The target is the halobacterial output domain-containing protein from Natrialbaceae.

Target sequence: MTTGLVEHNQSTPVIAVIEAVAGATDSDPLNLPPLYESVDPDALNTLFNGSETGTQVAFEYAGLEVVVQGEEVEVEPLQGEL

Starting minibinder sequence: SPPLLPNQIRFRLRAPGVRIWLTPPAGDPRALRRARRFMKRNRRRLGPGAVLEVEALAPEYRPQARLLLRAILAEGDDEEDQ

This is the structural model for those sequences.
């Protein structure tokens, strides 16, 4: 069970993604690849802005599959599949 | 990527080094509109070589999936309607 959680109202989806990936890789967030090379960060924050949604978004980042749904961020090993 | 439910639509966007997919909740027109906008923004940043797909499991939702694909590819048309 690989789970990173967005636990604060002041956190954005982008911050939650970076924290989850840094934790999963035991890395300093400053050493992670730029998120914008994998997904539009502003679009990601806007997708979930102001309301809880059942929308699930996933993308490849930092060698992992990152899944964002609701207030949760999960990171998983790449499956090699679409 | 999680399995699709019969009434769900999935957007996929791929380019070198980029894999994104997004599944809005079934029967939620606002979530679908946000999903479309999200995919438009991400596709725009990747340029013309990016491959966008819209997938529907149930045959009755495939015409809607094709219309959504066309709407995203017709960048700007829906946003300029006065």
């Amino acid at each position: 069970m690989t789970t990173g959680l967005v636990e604060h109202n002041q956190s954005t989806p982008v911050i939650a993604v970076i924290e989850a990936v840094a934790g999963a890789t035991d890395s300093d967030p400053l050493n992670l690849p730029p998120l914008y090379e994998s997904v539009d960060p502003d679009a990601l924050n806007t997708l979930f802005n102001g309301s809880e949604t059942g929308t699930q978004v996933a993308f490849e980042y930092a060698g992992l599959e990152v899944v964002v749904q609701g207030e949760e961020v999960e990171v998983e090993p790449l499956q090699g599949e679409l | 990527s999680p399995p699709l439910l019969p009434n769900q639509i999935r957007f996929r966007l791929r380019a070198p080094g980029v894999r994104i997919w997004l599944t809005p909740p079934a029967g939620d027109p606002r979530a679908l509109r946000r999903a479309r906008r999200f995919m438009k923004r991400n596709r725009r940043r990747l340029g013309p070589g990016a491959v966008l797909e819209v997938e529907a499991l149930a045959p009755e939702y495939r015409p809607q999936a094709r219309l959504l694909l066309r709407a995203i590819l017709a960048e700007g048309d829906d946003e300029e309607d006065q």

All structures here are computed, and every effect on binding reflects how a prediction rates the interface, not a measurement.

## Mutant 1

Q: Binder Gln64, in the second helix, makes no steady contact with the target. What comes of changing glutamine 64 to asparagine?

A: The mutant is predicted to bind more weakly, so the starting design remains the parent sequence. Asn64 also stays clear of the target, while binder Arg19 gains a contact with target Leu82. The contacts do not explain the loss, though asparagine generally suits a helix less well than glutamine.

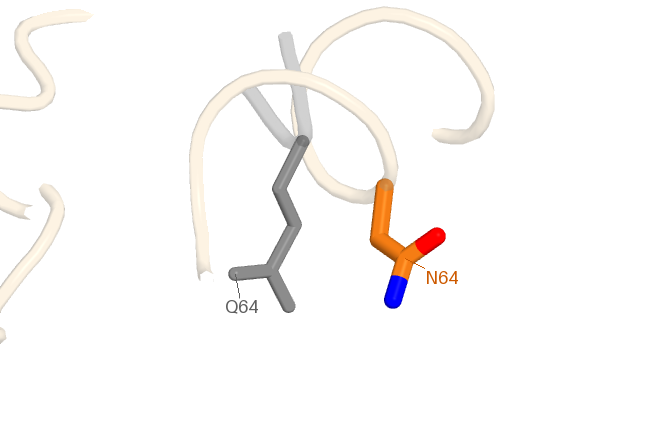
Binder glutamine 64 to asparagine, with the old side chain gray and the new one orange; target residues, blue in these close-ups, are too distant to appear. Only one of the repeated predictions is pictured each time, with dashes for its possible hydrogen bonds; the text counts only contacts that most of the models share.

## Mutant 2

Q: Binder Gly49 lies in a loop and has no lasting target contact. How does glycine 49 to glutamate fare?

A: It scores above the parent sequence, and Glu49 is carried forward. The glutamate finds no steady partner itself, but target Leu82 now meets binder Arg19 and Trp21, and its backbone forms a hydrogen bond with binder Arg12. The benefit may be indirect, perhaps through a less flexible loop or a change in overall charge.

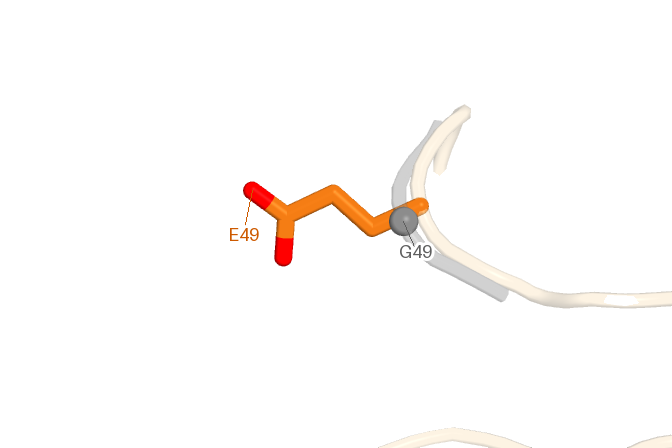
Binder glycine 49 to glutamate, with no target residue near enough to show.

## Mutant 3

Q: From the first helix, binder Phe38 nestles among target Val39, Ala43, Leu44, Leu47 and Val57. What is the effect of phenylalanine 38 to tyrosine?

A: The predicted loss is large, and Phe38 stays. The mutant cannot be placed on the target with confidence. Tyrosine adds only a hydroxyl, which suggests that this hydrophobic patch has little room for it or cannot satisfy its need for hydrogen bonds.

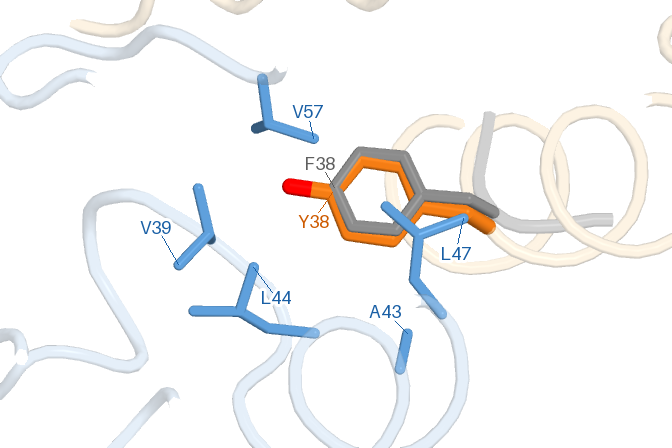
Binder phenylalanine 38 to tyrosine, with target Val39, Ala43, Leu44, Leu47 and Val57.

## Mutant 4

Q: Binder Trp21, in the second strand, rests against target Gln56, Ala58 and Leu82 and shares a backbone hydrogen bond with Ala58. What does tryptophan 21 to valine do?

A: This mutant is predicted to bind more tightly and becomes the parent sequence, carrying both Val21 and Glu49. Val21 keeps the backbone bond but gives up the other contacts, and binder Leu22 loses touch with target Thr55. Valine's branched side chain favors strand geometry, so it may support the pairing of binder and target strands better than the bulky ring does.

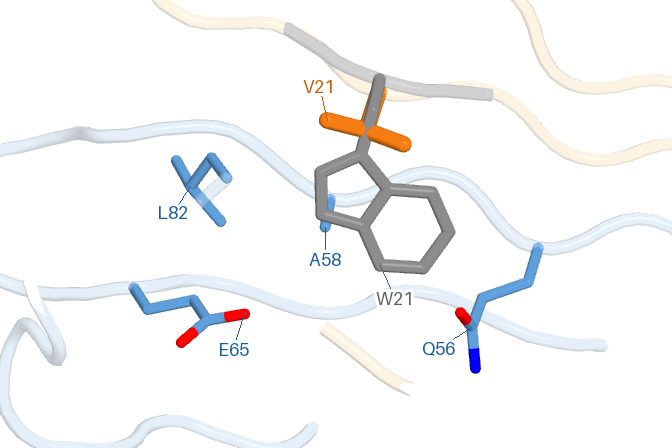
Binder tryptophan 21 to valine, beside target Gln56, Ala58, Glu65 and Leu82.

## Mutant 5

Q: Binder Leu22, also in the second strand, lies against target Leu47 and Val57. What follows from changing leucine 22 to asparagine?

A: The mutant scores far below the parent sequence and is set aside. No reliable bound arrangement emerges. A likely reason is that a short, polar amide is a poor replacement for leucine against hydrophobic side chains.

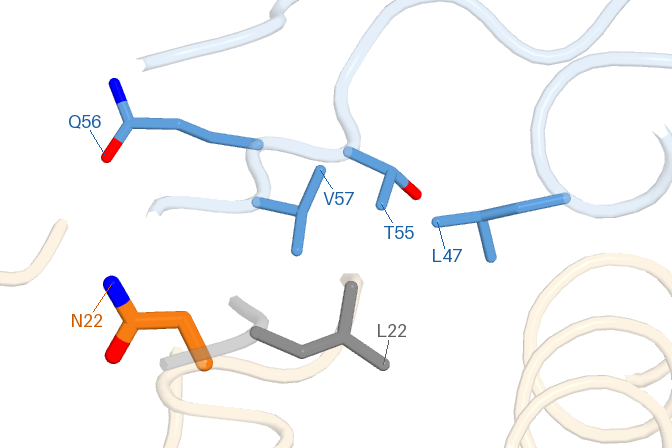
Binder leucine 22 to asparagine, overlaid on the parent's pose, with target Leu47, Thr55, Gln56 and Val57.

## Mutant 6

Q: Binder Arg45, in the first helix, forms a hydrogen bond to the backbone of target Tyr36. How does arginine 45 to glycine compare?

A: Predicted binding is about the same, and the parent sequence stands. Gly45 has no steady target contact, and the contacts of binder Leu22 with target Leu47 and binder Ala31 with target Glu52 also lapse. The arginine's hydrogen bond seems to add little, perhaps because water can take its place.

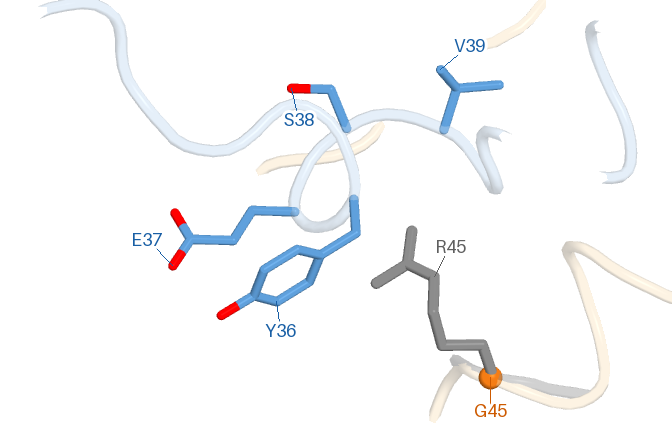
Binder arginine 45 to glycine, near target Tyr36, Glu37, Ser38 and Val39.

## Mutant 7

Q: Binder Leu22 presents an aliphatic side chain to target Leu47 and Val57. What happens with leucine 22 to tyrosine?

A: Binding is predicted to be far weaker, so leucine is retained. Tyr22 touches target Leu47, Thr55, Gln56 and Val57, while binder Pro25 loses its contact with target Gly54. The larger ring may disturb the fit along the strand: reaching more residues need not mean fitting them better.

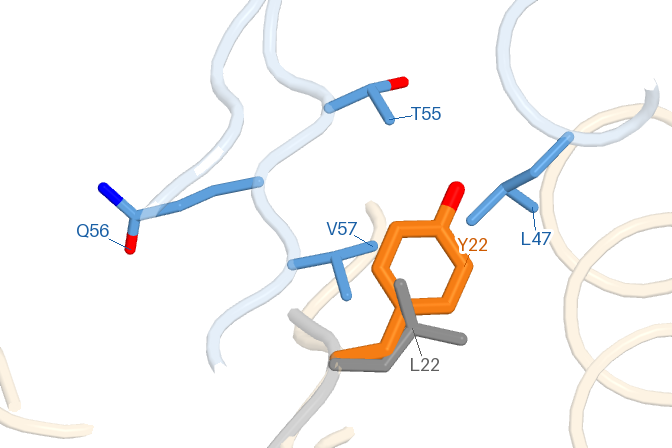
Binder leucine 22 to tyrosine, with target Leu47, Thr55, Gln56 and Val57.

## Mutant 8

Q: At the same binder position, facing target Leu47 and Val57, what does leucine 22 to lysine bring?

A: It brings a large predicted loss and is not kept. The binder's position on the target becomes uncertain. Despite its long hydrocarbon stem, lysine ends in a charge that is probably costly to bury beside these nonpolar residues.

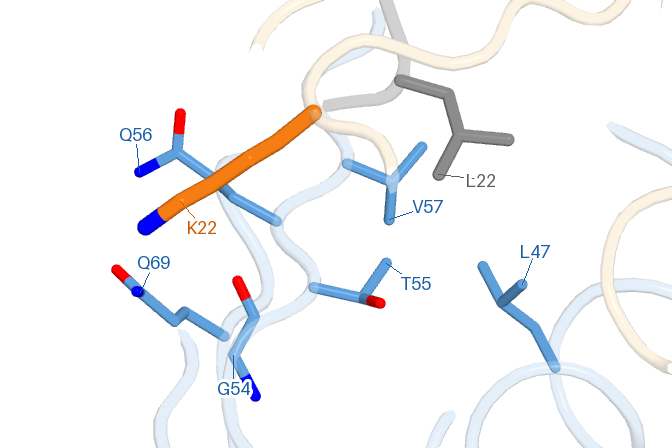
Binder leucine 22 to lysine, overlaid on the parent's pose, with target Leu47, Gly54 through Val57, and Gln69.

## Mutant 9

Q: The ring of binder Phe38 meets target Val39, Ala43, Leu44, Leu47 and Val57. How does phenylalanine 38 to tryptophan score?

A: It scores far below the parent sequence, which is unchanged. Trp38 reaches the same residues and adds a hydrogen bond to the backbone of target Ala43. Elsewhere, binder Leu22 trades target Leu47 for Thr55, binder Arg19 no longer leans on target Glu60, and binder Ala31 leaves target Glu52. The bigger ring appears to fit only by shifting the surrounding interface.

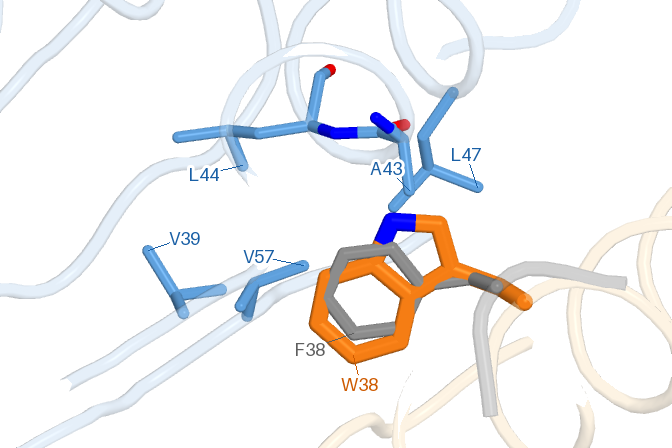
Binder phenylalanine 38 to tryptophan, among target Val39, Ala43, Leu44, Leu47 and Val57.

## Mutant 10

Q: Binder Thr23, in the second strand, pairs with target Gln56 through a backbone hydrogen bond. What is the result of threonine 23 to alanine?

A: The mutant is predicted to bind more weakly, and Thr23 stays. The backbone bond survives, while binder Ser1 gains a backbone hydrogen bond to target Glu65 and binder Pro2 meets target Gln56. These contacts offer no clear cause. Alanine favors strands less than threonine does, so the paired strand may be less stable.

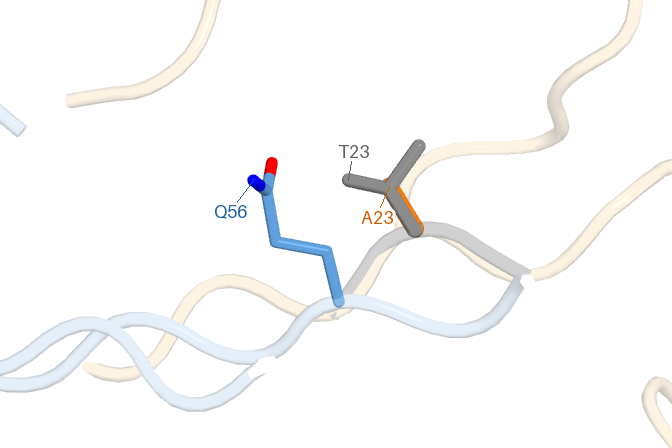
Binder threonine 23 to alanine, next to target Gln56.

## Mutant 11

Q: Binder Ile20 extends from the second strand to target Val39 and Phe59. What comes of isoleucine 20 to threonine?

A: The result is a predicted loss, leaving the parent sequence in place. Thr20 still touches target Phe59 but no longer reaches Val39, and binder Ala31 loses target Glu52. Threonine keeps isoleucine's branching but is smaller and more polar, so it probably covers this hydrophobic surface less well.

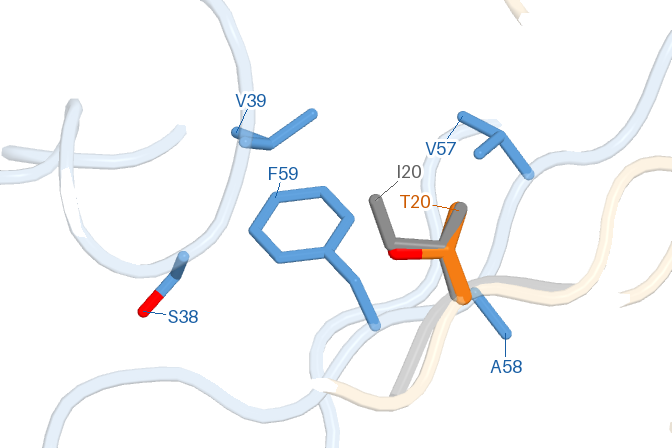
Binder isoleucine 20 to threonine, with target Ser38, Val39, Val57, Ala58 and Phe59.

## Mutant 12

Q: Binder Arg19, in the second strand, lies against target Glu60, and their backbones share a hydrogen bond. How does arginine 19 to alanine fare?

A: It scores about level with the parent sequence and is not adopted. Ala19 preserves both interactions and also touches target Leu82, whose backbone gains a hydrogen bond from binder Arg14. Binder Leu22 and Ala31 lose target Leu47 and Glu52, respectively. Backbone pairing seems to matter more here than the positive charge.

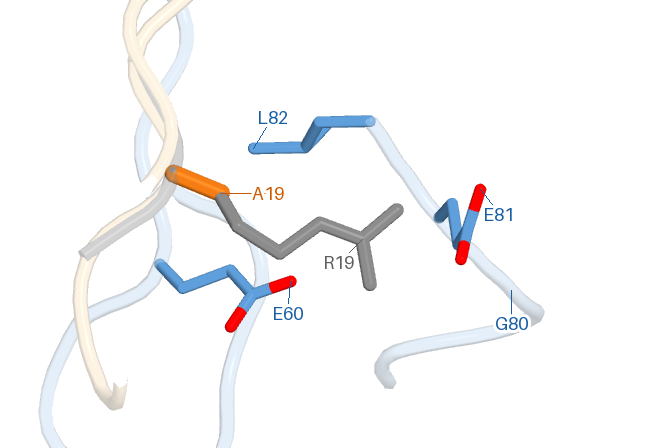
Binder arginine 19 to alanine, near target Glu60, Gly80, Glu81 and Leu82.

## Mutant 13

Q: With binder Arg19 still resting on target Glu60 and paired to its backbone, what does arginine 19 to asparagine do?

A: Predicted binding is essentially unchanged, and Arg19 remains. Asn19 keeps those interactions, adds a hydrogen bond to target Glu60 and touches target Leu82. Binder Leu22 exchanges target Leu47 for Thr55, and binder Ala31 parts from target Glu52. As with alanine, the position appears tolerant of a different side chain while the backbone stays paired.

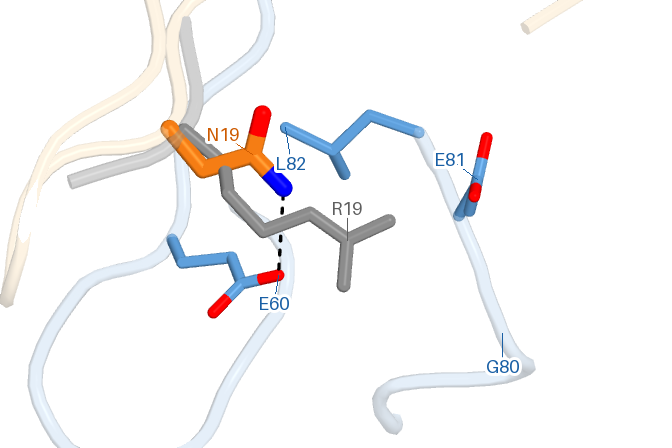
Binder arginine 19 to asparagine, near target Glu60, Gly80, Glu81 and Leu82.

## Mutant 14

Q: Binder Ser1 begins the amino-terminal loop and has no steady target contact in the parent sequence. What is the effect of serine 1 to lysine?

A: The mutant scores below the parent sequence and is dropped. Lys1 only grazes target Glu65 and Gln79. A nearby glutamate does not guarantee a useful salt bridge, and these faint contacts leave the loss unexplained.

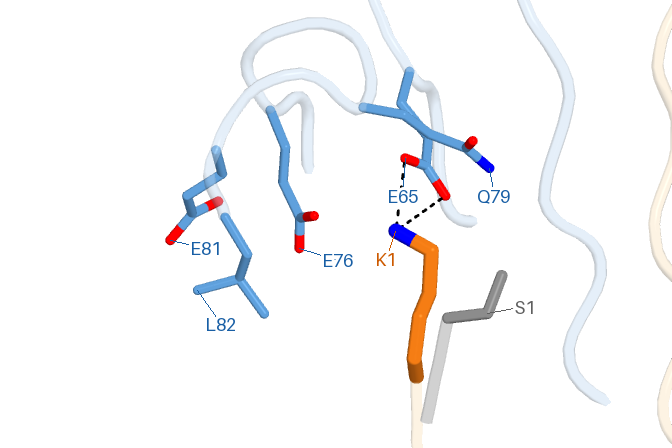
Binder serine 1 to lysine, with target Glu65, Glu76, Gln79, Glu81 and Leu82.

## Mutant 15

Q: Binder Ser1 is small, polar and without a regular partner on the target. How does serine 1 to valine compare?

A: It is predicted to bind more weakly, so serine stays. Val1 brushes target Gln56, Ala58 and Glu65, and binder Leu22 switches from target Leu47 to Thr55. That switch also occurs with asparagine at binder position 19 at no clear cost, so it is an unconvincing explanation.

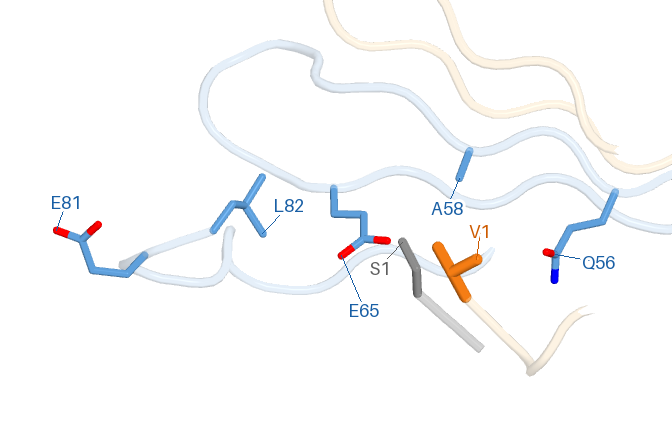
Binder serine 1 to valine, with target Gln56, Ala58, Glu65, Glu81 and Leu82.

## Mutant 16

Q: At this same loop position, where binder Ser1 holds no lasting target contact, what follows from serine 1 to methionine?

A: This is another predicted loss, and the parent sequence stands. Met1 makes only glancing contact with target Gln56, Ala58 and Glu65. Binder Pro2 gains target Gln56, binder Leu22 gains target Thr55, and binder Ala31 loses target Glu52. Since lysine, valine and methionine all score lower, a small residue may suit this terminus, though the contacts do not show why.

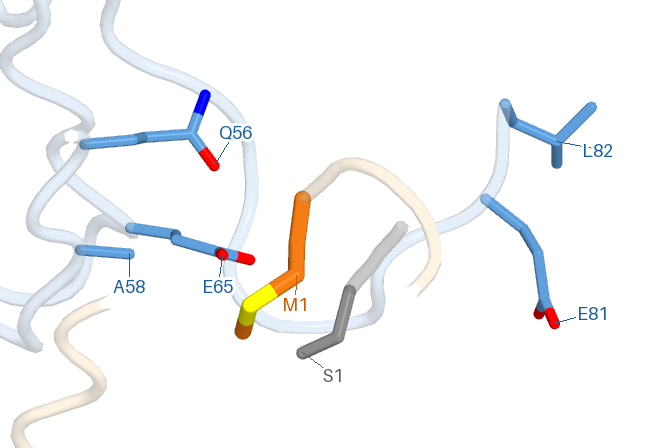
Binder serine 1 to methionine, with target Gln56, Ala58, Glu65, Glu81 and Leu82.

## Mutant 17

Q: Binder Phe38 spans target Val39 in a loop, Ala43, Leu44 and Leu47 in a helix, and Val57 in a strand. What happens with phenylalanine 38 to methionine?

A: The mutant is predicted to bind far more weakly and is not kept. Met38 holds the helix contacts but misses target Val39 and Val57. Binder Leu22 and Ala31 lose target Leu47 and Glu52, respectively, while binder Pro2 gains target Gln56. Taken with tyrosine and tryptophan, this suggests that the site needs phenylalanine's particular size and flat shape as well as its nonpolar character.

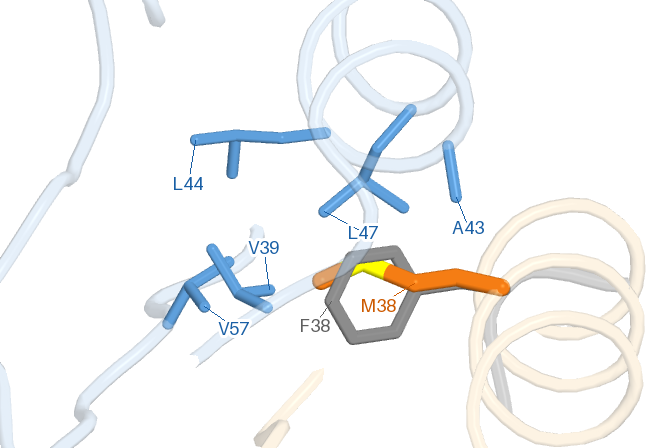
Binder phenylalanine 38 to methionine, among target Val39, Ala43, Leu44, Leu47 and Val57.

## Mutant 18

Q: Binder Ile20 sits against target Val39 and Phe59. How does isoleucine 20 to arginine score?

A: It scores far below the parent sequence, and Ile20 is retained. The prediction yields no trustworthy placement of the binder. A long, charged side chain probably suits this hydrophobic surface even less than the small, polar threonine does.

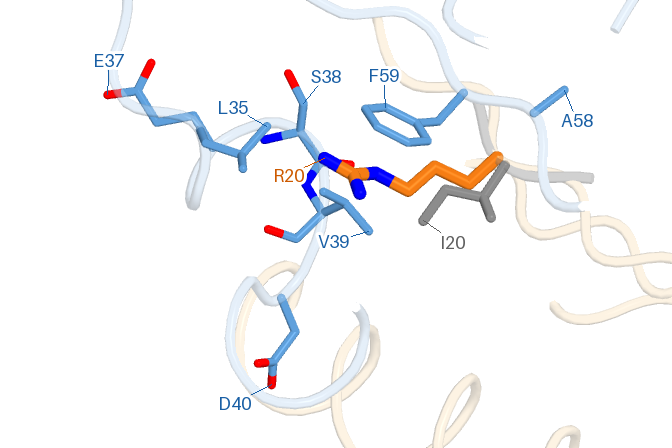
Binder isoleucine 20 to arginine, overlaid on the parent's pose, with target residues including Leu35, Val39, Asp40 and Phe59.

## Mutant 19

Q: Binder Leu22 bridges Leu47 in the target's helix and Val57 in its strand. What does leucine 22 to serine do?

A: The predicted loss is large, so the parent sequence keeps leucine. How the mutant would sit on the target is unclear. Serine is probably too small and polar to fill the space, consistent with every replacement tried here lacking leucine's compact, wholly nonpolar shape.

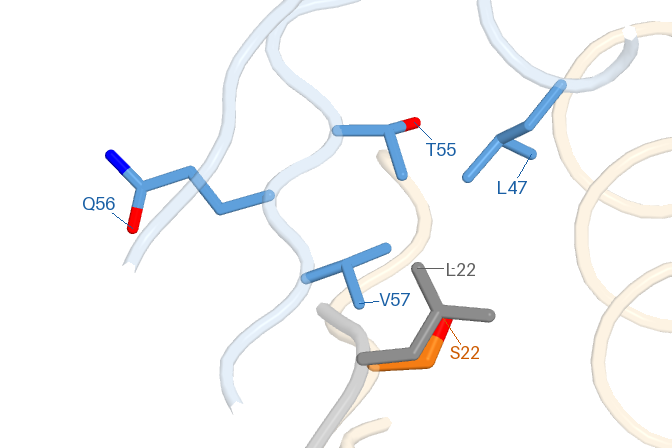
Binder leucine 22 to serine, with target Leu47, Thr55, Gln56 and Val57.

## The final design

The best design carries two substitutions, glycine 49 to glutamate and tryptophan 21 to valine. It is predicted to bind far more tightly than the starting design, and its interface is modelled with confidence.

Final sequence: SPPLLPNQIRFRLRAPGVRIVLTPPAGDPRALRRARRFMKRNRRRLGPEAVLEVEALAPEYRPQARLLLRAILAEGDDEEDQ

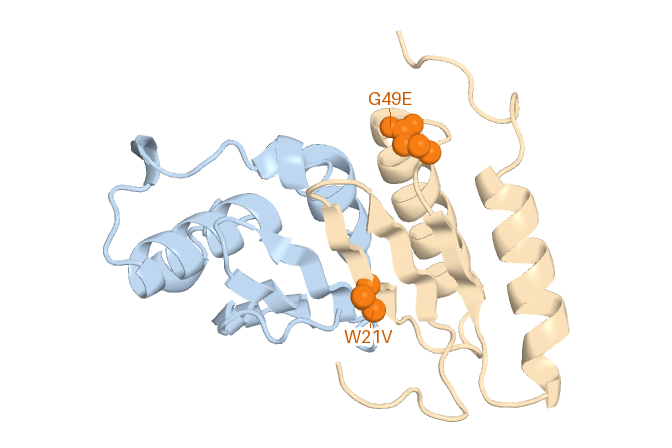
The whole final complex, with the target pale blue, the binder pale orange and the substituted binder side chains, Val21 and Glu49, as orange spheres.

The predictions favor a binder that pairs a strand with the target's strand and covers the hydrophobic surface beside it. Binder positions 19, 21 and 23 make the backbone hydrogen bonds, to target Glu60, Ala58 and Gln56. Branched, strand-forming side chains are preferred at 21 and 23, valine over tryptophan and threonine over alanine, while position 19 accepts arginine, alanine or asparagine.

The most demanding binder positions are nonpolar: Ile20 against target Val39 and Phe59, Leu22 against target Leu47 and Val57, and Phe38 across target Val39, Ala43, Leu44, Leu47 and Val57. The predictions argue against polar or charged residues at 20 and 22, and against even tyrosine, tryptophan or methionine at 38.

At the edge, binder Arg41 forms a salt bridge with target Asp40 and binder Asn42 bonds to that residue's backbone, though neither is tested by substitution. Binder Arg45 appears dispensable. Away from the steady contacts, the predictions favor glutamate over glycine at binder position 49, and serine over the larger residues tried at position 1.